# A Nanobody Against a Clostridium SH3b Domain-Containing Protein

The target is an SH3b domain-containing protein from Clostridium.

Target sequence: MPNNGNWYSLDGKLGIVTAKDGLNVREDKSTSSKILGVLSHGEKVRLYRKEEDWIHIYYGAHGGYVYADYIEVL

Starting nanobody, the first reference: QVQLQESGGGLVQAGGSLRLSCAASGSISSLRKTGWYRQAPGKQRELLASITSRGITNYADSVKDRFTISRDNAKNTVYLQINSLKPEDTAVYYCNSIELTDSGDPREYWGQGTQVTVSS

A model of the two together, with the target as the first chain:
């Protein structure tokens, strides 16, 4: 994936899921990694950190990753 | 399903220029980001430049003064202008695109590559 290595904090912010059929929460920053669960369209989620093209979110016991372009940061 | 086809490579003398094209078989309006990579024999594939659907560009430091990425939505094509070519630019050049889907997974597409050979 093209990326420029841009990481920054989103801790304390909420995001809204924009993916119409739902948004996979992944174990790692890859669409090949295990799906931990699925967030619903329009669901709000607590954000932790932007990591390149992914957002590390608060999810379950250890967090998870979602593709950033499917999140609208509030 | 999108298919990508690179063209415009070939043999060129040092100091010369080429314009590489990445033509998409579907509408590029669904392609969130398109990038150009290259891979020389024995080296890892490296990102050179990218352009988003909104027109935001990014360049690797190694090429930022010599390469220019652009897009033409009417032709479903992304271009890489590569100027002031050096023998070390010899590589296979690949385009890659990212499509956002309704299912919450991005889809990735790669072309087959086009050879650029720079003679001294």
């Amino acid at each position: 994936m093209p990326n420029n290595g841009n990481w920054y904090s989103l801790d304390g912010k909420l995001g809204i899921v924009t993916a119409k059929d739902g948004l996979n929460v992944r174990e790692d920053k890859s669409t090949s990694s295990k799906i931990l669960g699925v967030l619903s369209h329009g669901e709000k989620v607590r954000l932790y950190r932007k990591e390149e093209d992914w957002i590390h979110i608060y999810y379950g016991a250890h967090g998870g990753y979602v593709y950033a372009d499917y999140i609208e940061v509030l | 399903q999108v298919q990508l086809q690179e063209s415009g490579g070939g043999l060129v003398q040092a100091g010369g220029s080429l314009r590489l094209s990445c033509a998409a078989s579907g509408s590029i309006s669904s392609l969130r980001k398109t990038g150009w990579y290259r891979q020389a024999p024995g080296k890892q594939r490296e990102l050179l430049a990218s352009i988003t659907s909104r027109g935001i560009t990014n360049y690797a430091d190694s090429v930022k003064d010599r390469f220019t990425i652009s897009r033409d939505n009417a032709k479903n094509t992304v271009y890489l202008q590569i100027n002031s070519l050096k023998p070390e630019d010899t590589a296979v050049y690949y385009c890659n695109s990212i499509e956002l889907t309704d299912s919450g997974d991005p889809r990735e597409y790669w072309g087959q590559g086009t050879q650029v050979t720079v003679s001294s």

Every structure here is a computed model, and whether a swap helps or hurts is likewise judged by computation, not measured. Residues are numbered sequentially along each chain shown.

## 1. Positions 58, 100 and 105

Problem: The first design puts aspartate in place of Asn58 in CDR2, and tyrosine in place of Leu100 and valine in place of Asp105 in CDR3. How does it fare against the starting nanobody?

Solution: The trio is predicted to be strongly deleterious, and the reference stays as it is. In the reference, Leu100 packs on the target's Tyr67, Asp69 and Tyr70. Asp105 hydrogen-bonds to target Asn24, forms a salt bridge with target Arg26, and bonds through its backbone to target Tyr70. Asn58 has no steady contact. The new model settles on no reliable placement. Valine cannot carry the charge that pairs with Arg26, a likely part of the problem, though the three swaps are not separated.

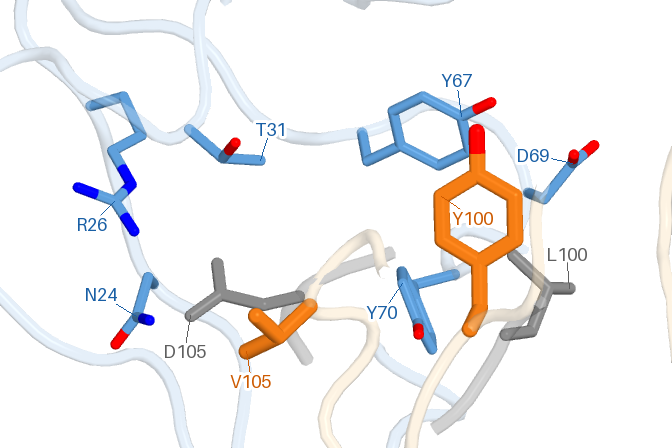
Tyrosine in place of Leu100 and valine in place of Asp105, laid onto the earlier pose, with the old side chains gray, the new ones orange, and target residues including Arg26, Tyr67 and Tyr70 blue. Throughout, dashed lines are the polar contacts of just the one model drawn; the text counts only contacts that most of the models share.

## 2. Position 33

Problem: Arginine takes the place of Lys33 in CDR1, a single swap that keeps the positive charge. Does it matter?

Solution: This one is predicted to be neutral, so the reference keeps its lysine. Lys33 forms a salt bridge with the target's Asp53. Arginine reaches both Asp53 and Asp69 and adds a hydrogen bond to target Tyr67, but the binder's neighboring Arg32 loses its own salt bridge with Asp69. The gain and the loss may roughly cancel, since both positive side chains draw on the same acid.

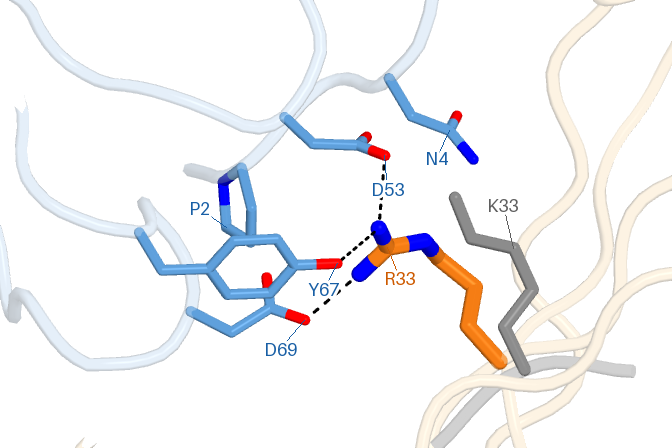
Arginine in place of Lys33, with target residues Asp53, Tyr67 and Asp69 among those drawn.

## 3. Positions 103, 104 and 105

Problem: Three neighbors in CDR3 change together: glutamate in place of Ser103, histidine in place of Gly104, and valine in place of Asp105. What follows?

Solution: The design ranks far worse than the reference and is set aside. Ser103 and Gly104 make only glancing contact with the target, whereas Asp105 holds Asn24, Arg26 and Tyr70. With the swaps in place, no dependable pose emerges. Losing the acid opposite Arg26 is again a plausible contributor, but the glutamate and histidine could share the blame.

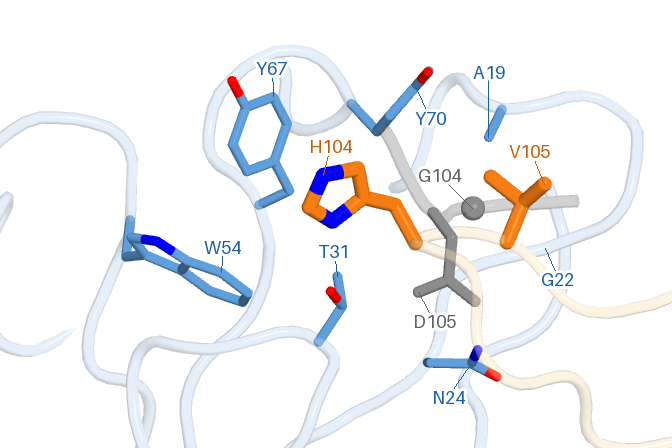
Histidine in place of Gly104 and valine in place of Asp105, with target residues including Asn24, Tyr67 and Tyr70.

## 4. Positions 96, 105 and 106

Problem: Now aspartate replaces Asn96, asparagine replaces Asp105, and phenylalanine replaces Pro106, all in CDR3. Is the milder change at 105 acceptable here?

Solution: Not in this company: the combination is predicted to destabilize the complex severely, and the reference is unchanged. Asn96 has no steady contact to lose. Pro106 packs on target Thr31 and Tyr67, and Asp105 makes its usual bonds. The model cannot place the variant with confidence. Asparagine is polar like aspartate but uncharged, so it cannot form the salt bridge with Arg26; the larger phenylalanine may also fit poorly.

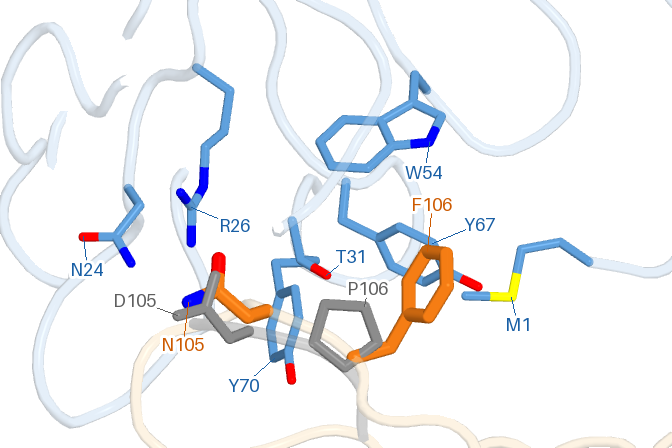
Phenylalanine in place of Pro106 and asparagine in place of Asp105, laid onto the earlier pose, with target residues including Arg26, Thr31 and Tyr67.

## 5. Positions 54, 98 and 104

Problem: Glycine takes the place of Arg54 in CDR2, while in CDR3 valine replaces Ile98 and tyrosine replaces Gly104. Better or worse?

Solution: The set is predicted to be beneficial, and all three swaps carry forward into a new reference. Residue 54 touches nothing steadily before or after, and Val98 gives up the packing Ile98 had on target Met1. Tyr104 gains most: its side chain hydrogen-bonds to the backbone of target Asp21 and packs on Asp21, Gly22, Asn24 and Val38, while its backbone bonds to the backbones of Gly22 and Asn24. A large aromatic with a hydroxyl plausibly suits this surface better than glycine, although the pose also shifts and the swaps are not tested singly.

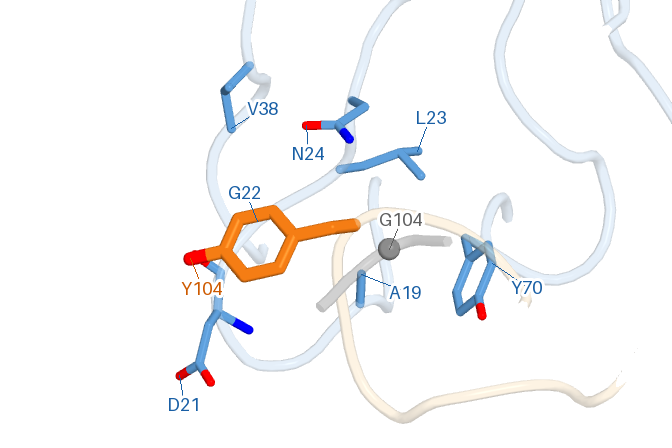
Tyrosine in place of Gly104, with target residues including Asp21, Gly22, Asn24 and Val38.

## 6. Positions 100, 105 and 106

Problem: Three CDR3 residues become greasy and branched: isoleucine in place of Leu100, leucine in place of Asp105, and isoleucine in place of Pro106. Can hydrophobic bulk serve here?

Solution: The swaps are predicted to be highly damaging, and the reference holds. Leu100 packs on target Tyr67 and Asp69, Pro106 on Thr31 and Tyr67, and Asp105 bonds to Asn24, Arg26 and Tyr70. None of these contacts can be traced in the variant, whose pose is unreliable. Leucine has no charge to offer Arg26, which probably hurts, but the trial cannot apportion the loss.

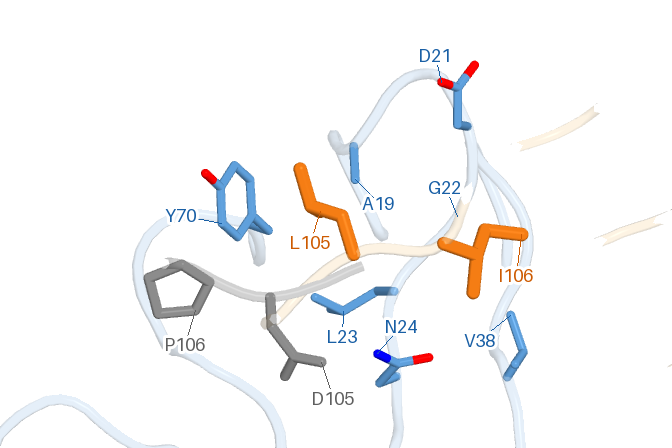
Leucine in place of Asp105 and isoleucine in place of Pro106, with target residues including Asn24, Val38 and Tyr70.

## 7. Positions 32, 53 and 108

Problem: Histidine replaces Arg32 in CDR1, asparagine replaces Ser53 in CDR2, and glutamine replaces Glu108 in CDR3. Does the interface suffer?

Solution: No; the design ranks better, and its three swaps join the reference. Arg32 gives up salt bridges with target Asp53 and Asp69, but His32 still packs on Asp69 and hydrogen-bonds to it. Gln108 loses a hydrogen bond to target Thr31, and residue 53 makes no steady contact either way. As the pose shifts, the binder's Lys33 gains a salt bridge with Asp69, Tyr37 a hydrogen bond to Asp53, and Leu47 a backbone bond to Asn6. Perhaps histidine leaves Asp69 freer to pair with Lys33; which swap drives the gain is unknown.

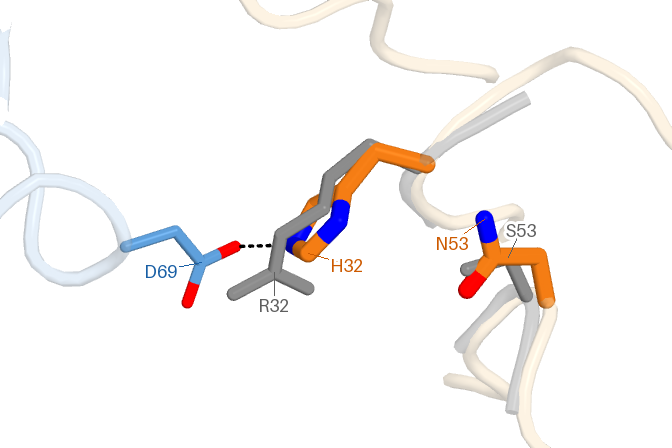
Histidine in place of Arg32 and asparagine in place of Ser53, with the old binder laid onto the new pose and target Asp69 drawn.

## 8. Positions 29, 33 and 104

Problem: Leucine replaces Ser29 and arginine replaces Lys33 in CDR1, and proline replaces Tyr104 in CDR3. What does the model make of it?

Solution: It ranks far below the reference, which remains in place. Ser29 has no steady contact, and Lys33 bridges target Asp53 and Asp69. Tyr104 bonds to the backbone of Asp21, packs on Asp21, Gly22 and Val38, and pairs backbone to backbone with Gly22 and Asn24. The variant has no trustworthy pose. Proline lacks both the aromatic ring and the hydroxyl, a probable cost, though it arrives with two other changes.

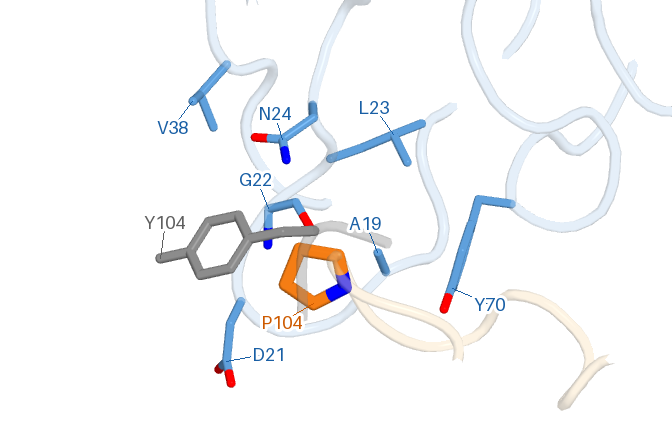
Proline in place of Tyr104, laid onto the earlier pose, with target residues including Asp21, Gly22 and Val38.

## 9. Position 34

Problem: Isoleucine takes the place of Thr34 in CDR1, alone. Can a residue without steady target contact matter?

Solution: Apparently so: the swap is predicted to be advantageous, and Ile34 enters the reference. Neither threonine nor isoleucine contacts the target steadily. The one listed change is elsewhere, where the binder's Tyr59 gains a backbone hydrogen bond to target Asn3. Any benefit is therefore indirect, and the contacts do not show how it arises.

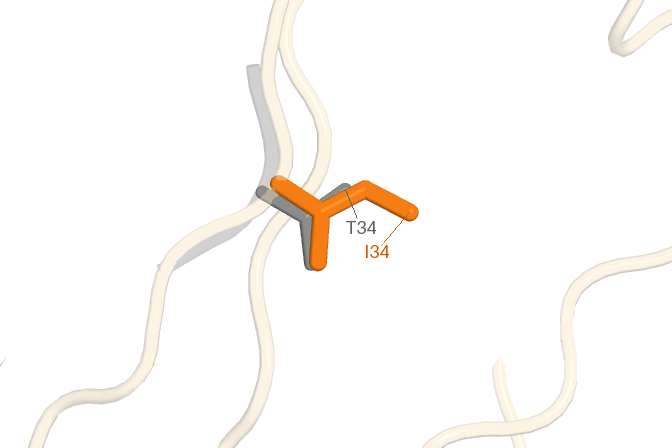
Isoleucine in place of Thr34, with no target residue close enough to be drawn.

## 10. Position 100

Problem: Isoleucine replaces Leu100 in CDR3, this time by itself. Are two side chains of equal size interchangeable?

Solution: Not here: the swap is predicted to be strongly damaging, and leucine stays. Isoleucine still packs on target Tyr67, Asp69 and Tyr70, just as leucine does. What disappears lies nearby: His32's hydrogen bond to Asp69 and Ser103's to Asp21. The two residues differ in shape, not polarity, so shape may be what counts, but the listed contacts only partly explain so large a drop.

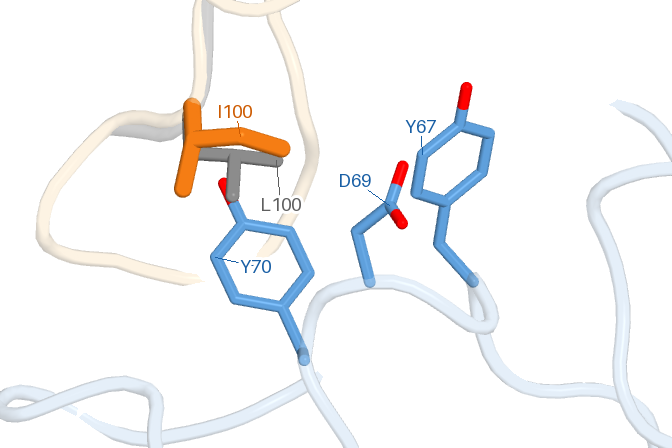
Isoleucine in place of Leu100, with target residues Tyr67, Asp69 and Tyr70.

## 11. Positions 33, 59 and 106

Problem: Isoleucine replaces Lys33 in CDR1, arginine replaces Tyr59 in CDR2, and valine replaces Pro106 in CDR3. How does the trio rank?

Solution: Far worse, so nothing is carried over. Lys33 holds target Asp53 and Asp69 through salt bridges, Tyr59 packs on Asn3 and bonds to it through its backbone, and Pro106 packs on Thr31, Tyr67 and Tyr70. The variant yields no firm pose. Uncharged isoleucine cannot answer the two acids, which likely contributes, but the other swaps may too.

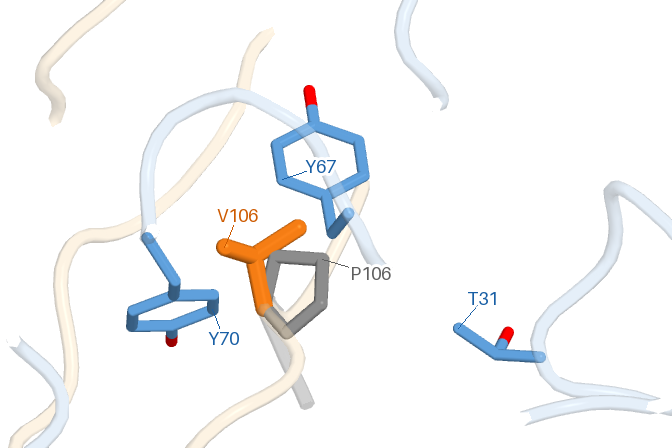
Valine in place of Pro106, laid onto the earlier pose, with target residues Thr31, Tyr67 and Tyr70.

## 12. Positions 57, 99 and 102

Problem: Valine replaces Thr57 in CDR2, while tyrosine replaces Glu99 and asparagine replaces Asp102 in CDR3. Does the interface notice?

Solution: The combination is predicted to be deleterious, though less drastically than many others, and the reference stands. Thr57 and Glu99 lose only faint touches, on target Asn3 and Tyr70. Asn102 keeps everything Asp102 has: backbone pairing with Lys20 and Asp21, and packing on Lys20. The contacts thus say little; a lost negative charge beside Lys20 is one possible reason.

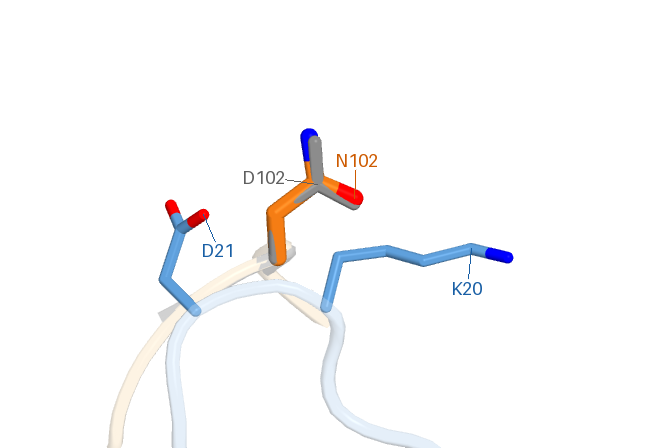
Asparagine in place of Asp102, with target residues Lys20 and Asp21.

## 13. Positions 33, 34 and 104

Problem: Arginine replaces Lys33 and threonine returns in place of Ile34, both in CDR1, while glycine returns in place of Tyr104 in CDR3. What is the effect?

Solution: The design is predicted to destabilize the complex greatly, and the reference is kept. Arg33 retains both salt bridges and adds a hydrogen bond to target Tyr67, and residue 34 still has no steady contact. Gly104, however, merely grazes the surface where Tyr104 packs and bonds, and Leu47 loses contacts with Asn6 and Glu52. The missing aromatic side chain is the clearest loss, although the trial does not isolate it.

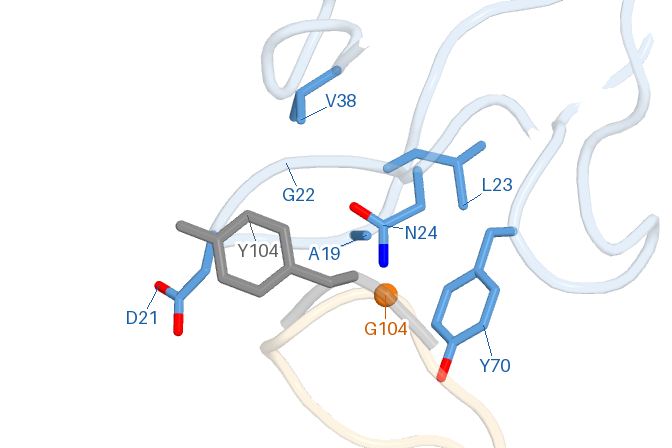
Glycine in place of Tyr104, with target residues including Asp21, Gly22, Asn24 and Val38.

## 14. Positions 33, 100 and 106

Problem: Leucine replaces Lys33 in CDR1, and alanine replaces Leu100 and isoleucine replaces Pro106 in CDR3. Can the complex absorb this?

Solution: It is predicted not to; the design ranks far worse and is dropped. The reference's salt bridges from Lys33 to target Asp53 and Asp69 are at stake, as is the packing of Leu100 and Pro106 around Tyr67 and Tyr70. No convincing pose remains. Leucine brings no charge and alanine little bulk, so both could weaken the fit.

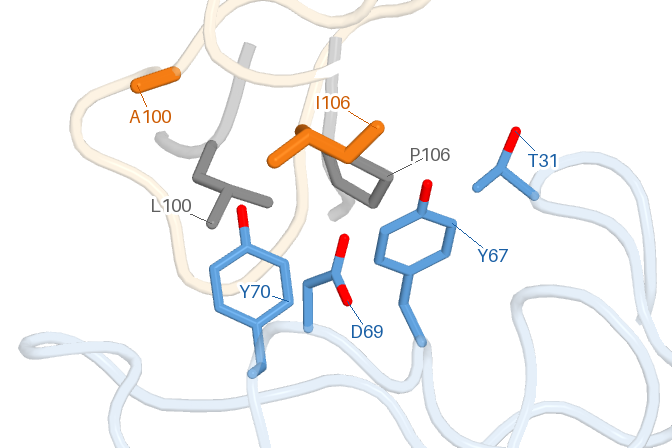
Isoleucine in place of Pro106 and alanine in place of Leu100, laid onto the earlier pose, with target residues Thr31, Tyr67, Asp69 and Tyr70.

## 15. Positions 98, 101 and 106

Problem: In CDR3, isoleucine replaces Val98, valine replaces Thr101, and isoleucine replaces Pro106. Do these hydrophobic swaps help?

Solution: They are predicted to be severely damaging, and the reference does not change. Val98 packs on target Tyr67, Thr101 hydrogen-bonds to Tyr70 through both side chain and backbone, and Pro106 packs on Thr31, Tyr67 and Tyr70. The variant's placement is uncertain. Valine lacks the hydroxyl behind Thr101's side-chain bond, one likely loss among three changes.

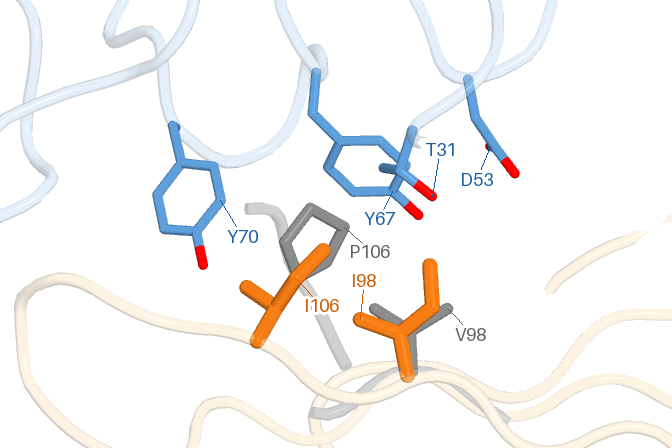
Isoleucine in place of Pro106 and isoleucine in place of Val98, laid onto the earlier pose, with target residues Thr31, Asp53, Tyr67 and Tyr70.

## 16. Positions 32, 102 and 106

Problem: Arginine returns in place of His32 in CDR1, while glutamate replaces Asp102 and leucine replaces Pro106 in CDR3. Does keeping the acid at 102 suffice?

Solution: Not in this set, which ranks far worse and leaves the reference untouched. His32 packs on and bonds to target Asp69, Asp102 pairs with the backbones of Lys20 and Asp21, and Pro106 packs on Thr31, Tyr67 and Tyr70. The model finds no secure pose. Glutamate keeps the charge but is longer, so size may matter; the culprit cannot be singled out.

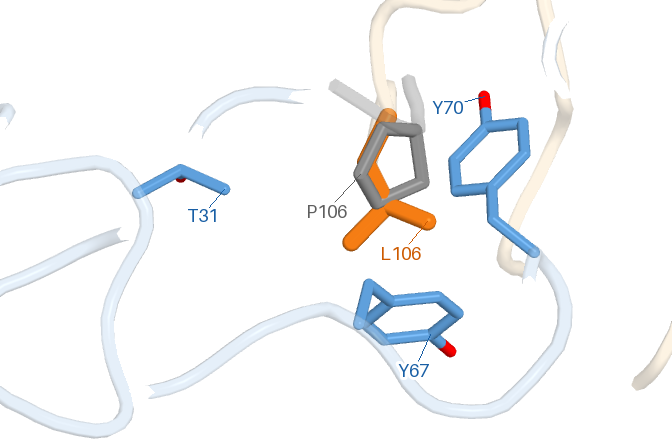
Leucine in place of Pro106, laid onto the earlier pose, with target residues Thr31, Tyr67 and Tyr70.

## 17. Positions 58, 98 and 102

Problem: Arginine replaces Asn58 in CDR2, and threonine replaces both Val98 and Asp102 in CDR3. Where does this leave the binder?

Solution: The swaps are predicted to be strongly deleterious, and none is adopted. Arg58 loses Asn58's hydrogen bond to target Asn6. Thr98 still packs on Tyr67, but Thr102 keeps its backbone pairing only with Lys20, not Asp21. Tyr59 also loses its backbone bond to Asn3, while the binder's Asp61 gains contacts with Asn4 and Gly5. Threonine's lack of charge beside Lys20 may add to the harm.

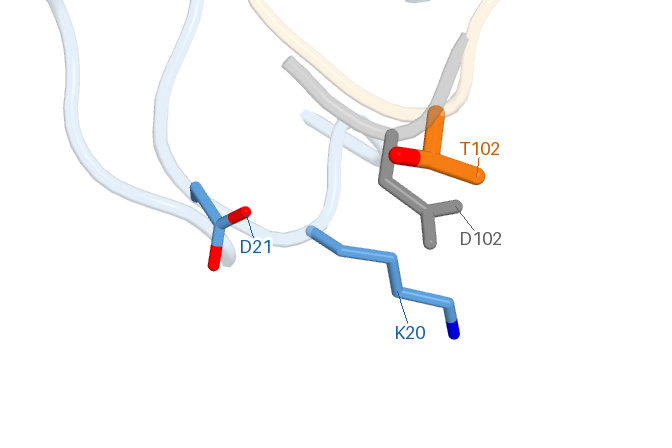
Threonine in place of Asp102, with target residues Lys20 and Asp21.

## The best design and its lessons

The overall best is the reference set in the ninth trial, predicted to be far better than the starting nanobody: QVQLQESGGGLVQAGGSLRLSCAASGSISSLHKIGWYRQAPGKQRELLASITNGGITNYADSVKDRFTISRDNAKNTVYLQINSLKPEDTAVYYCNSVELTDSYDPRQYWGQGTQVTVSS

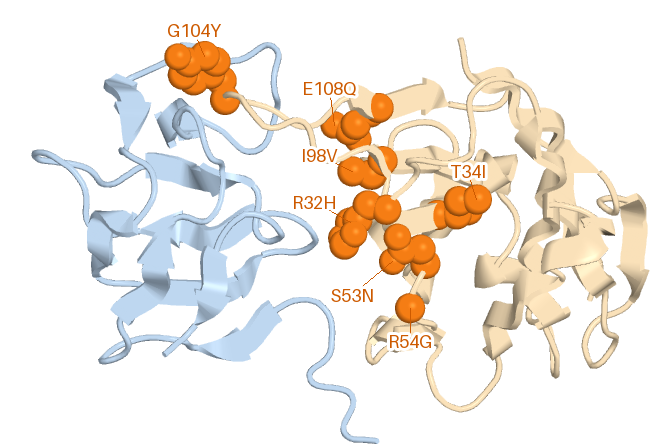
The whole final complex, with the target pale blue, the binder pale orange, and side chains that differ from the start shown as orange spheres.

The predictions favor a binder that meets this target mainly through CDR3. Position 100 wants leucine: isoleucine alone is strongly damaging, and tyrosine and alanine fail in combinations. Position 104 favors tyrosine over glycine or proline, and position 105 an aspartate facing Arg26. Pro106 is best left alone, since phenylalanine, isoleucine, valine and leucine all appear only in losing sets. Asp102 also looks worth keeping beside Lys20, and Thr101 for its bonds to Tyr70. Apart from position 100, these lessons rest on grouped swaps and stay tentative.

In CDR1, position 33 needs a positive charge to meet Asp53 and Asp69. Arginine is neutral there in the starting design, while the uncharged replacements appear only in failed groups. Histidine at 32 and isoleucine at 34 accompany gains, the latter on its own. The main things to avoid are greasy side chains where the target presents charge, and reshaping the CDR3 residues that pack around Tyr67 and Tyr70.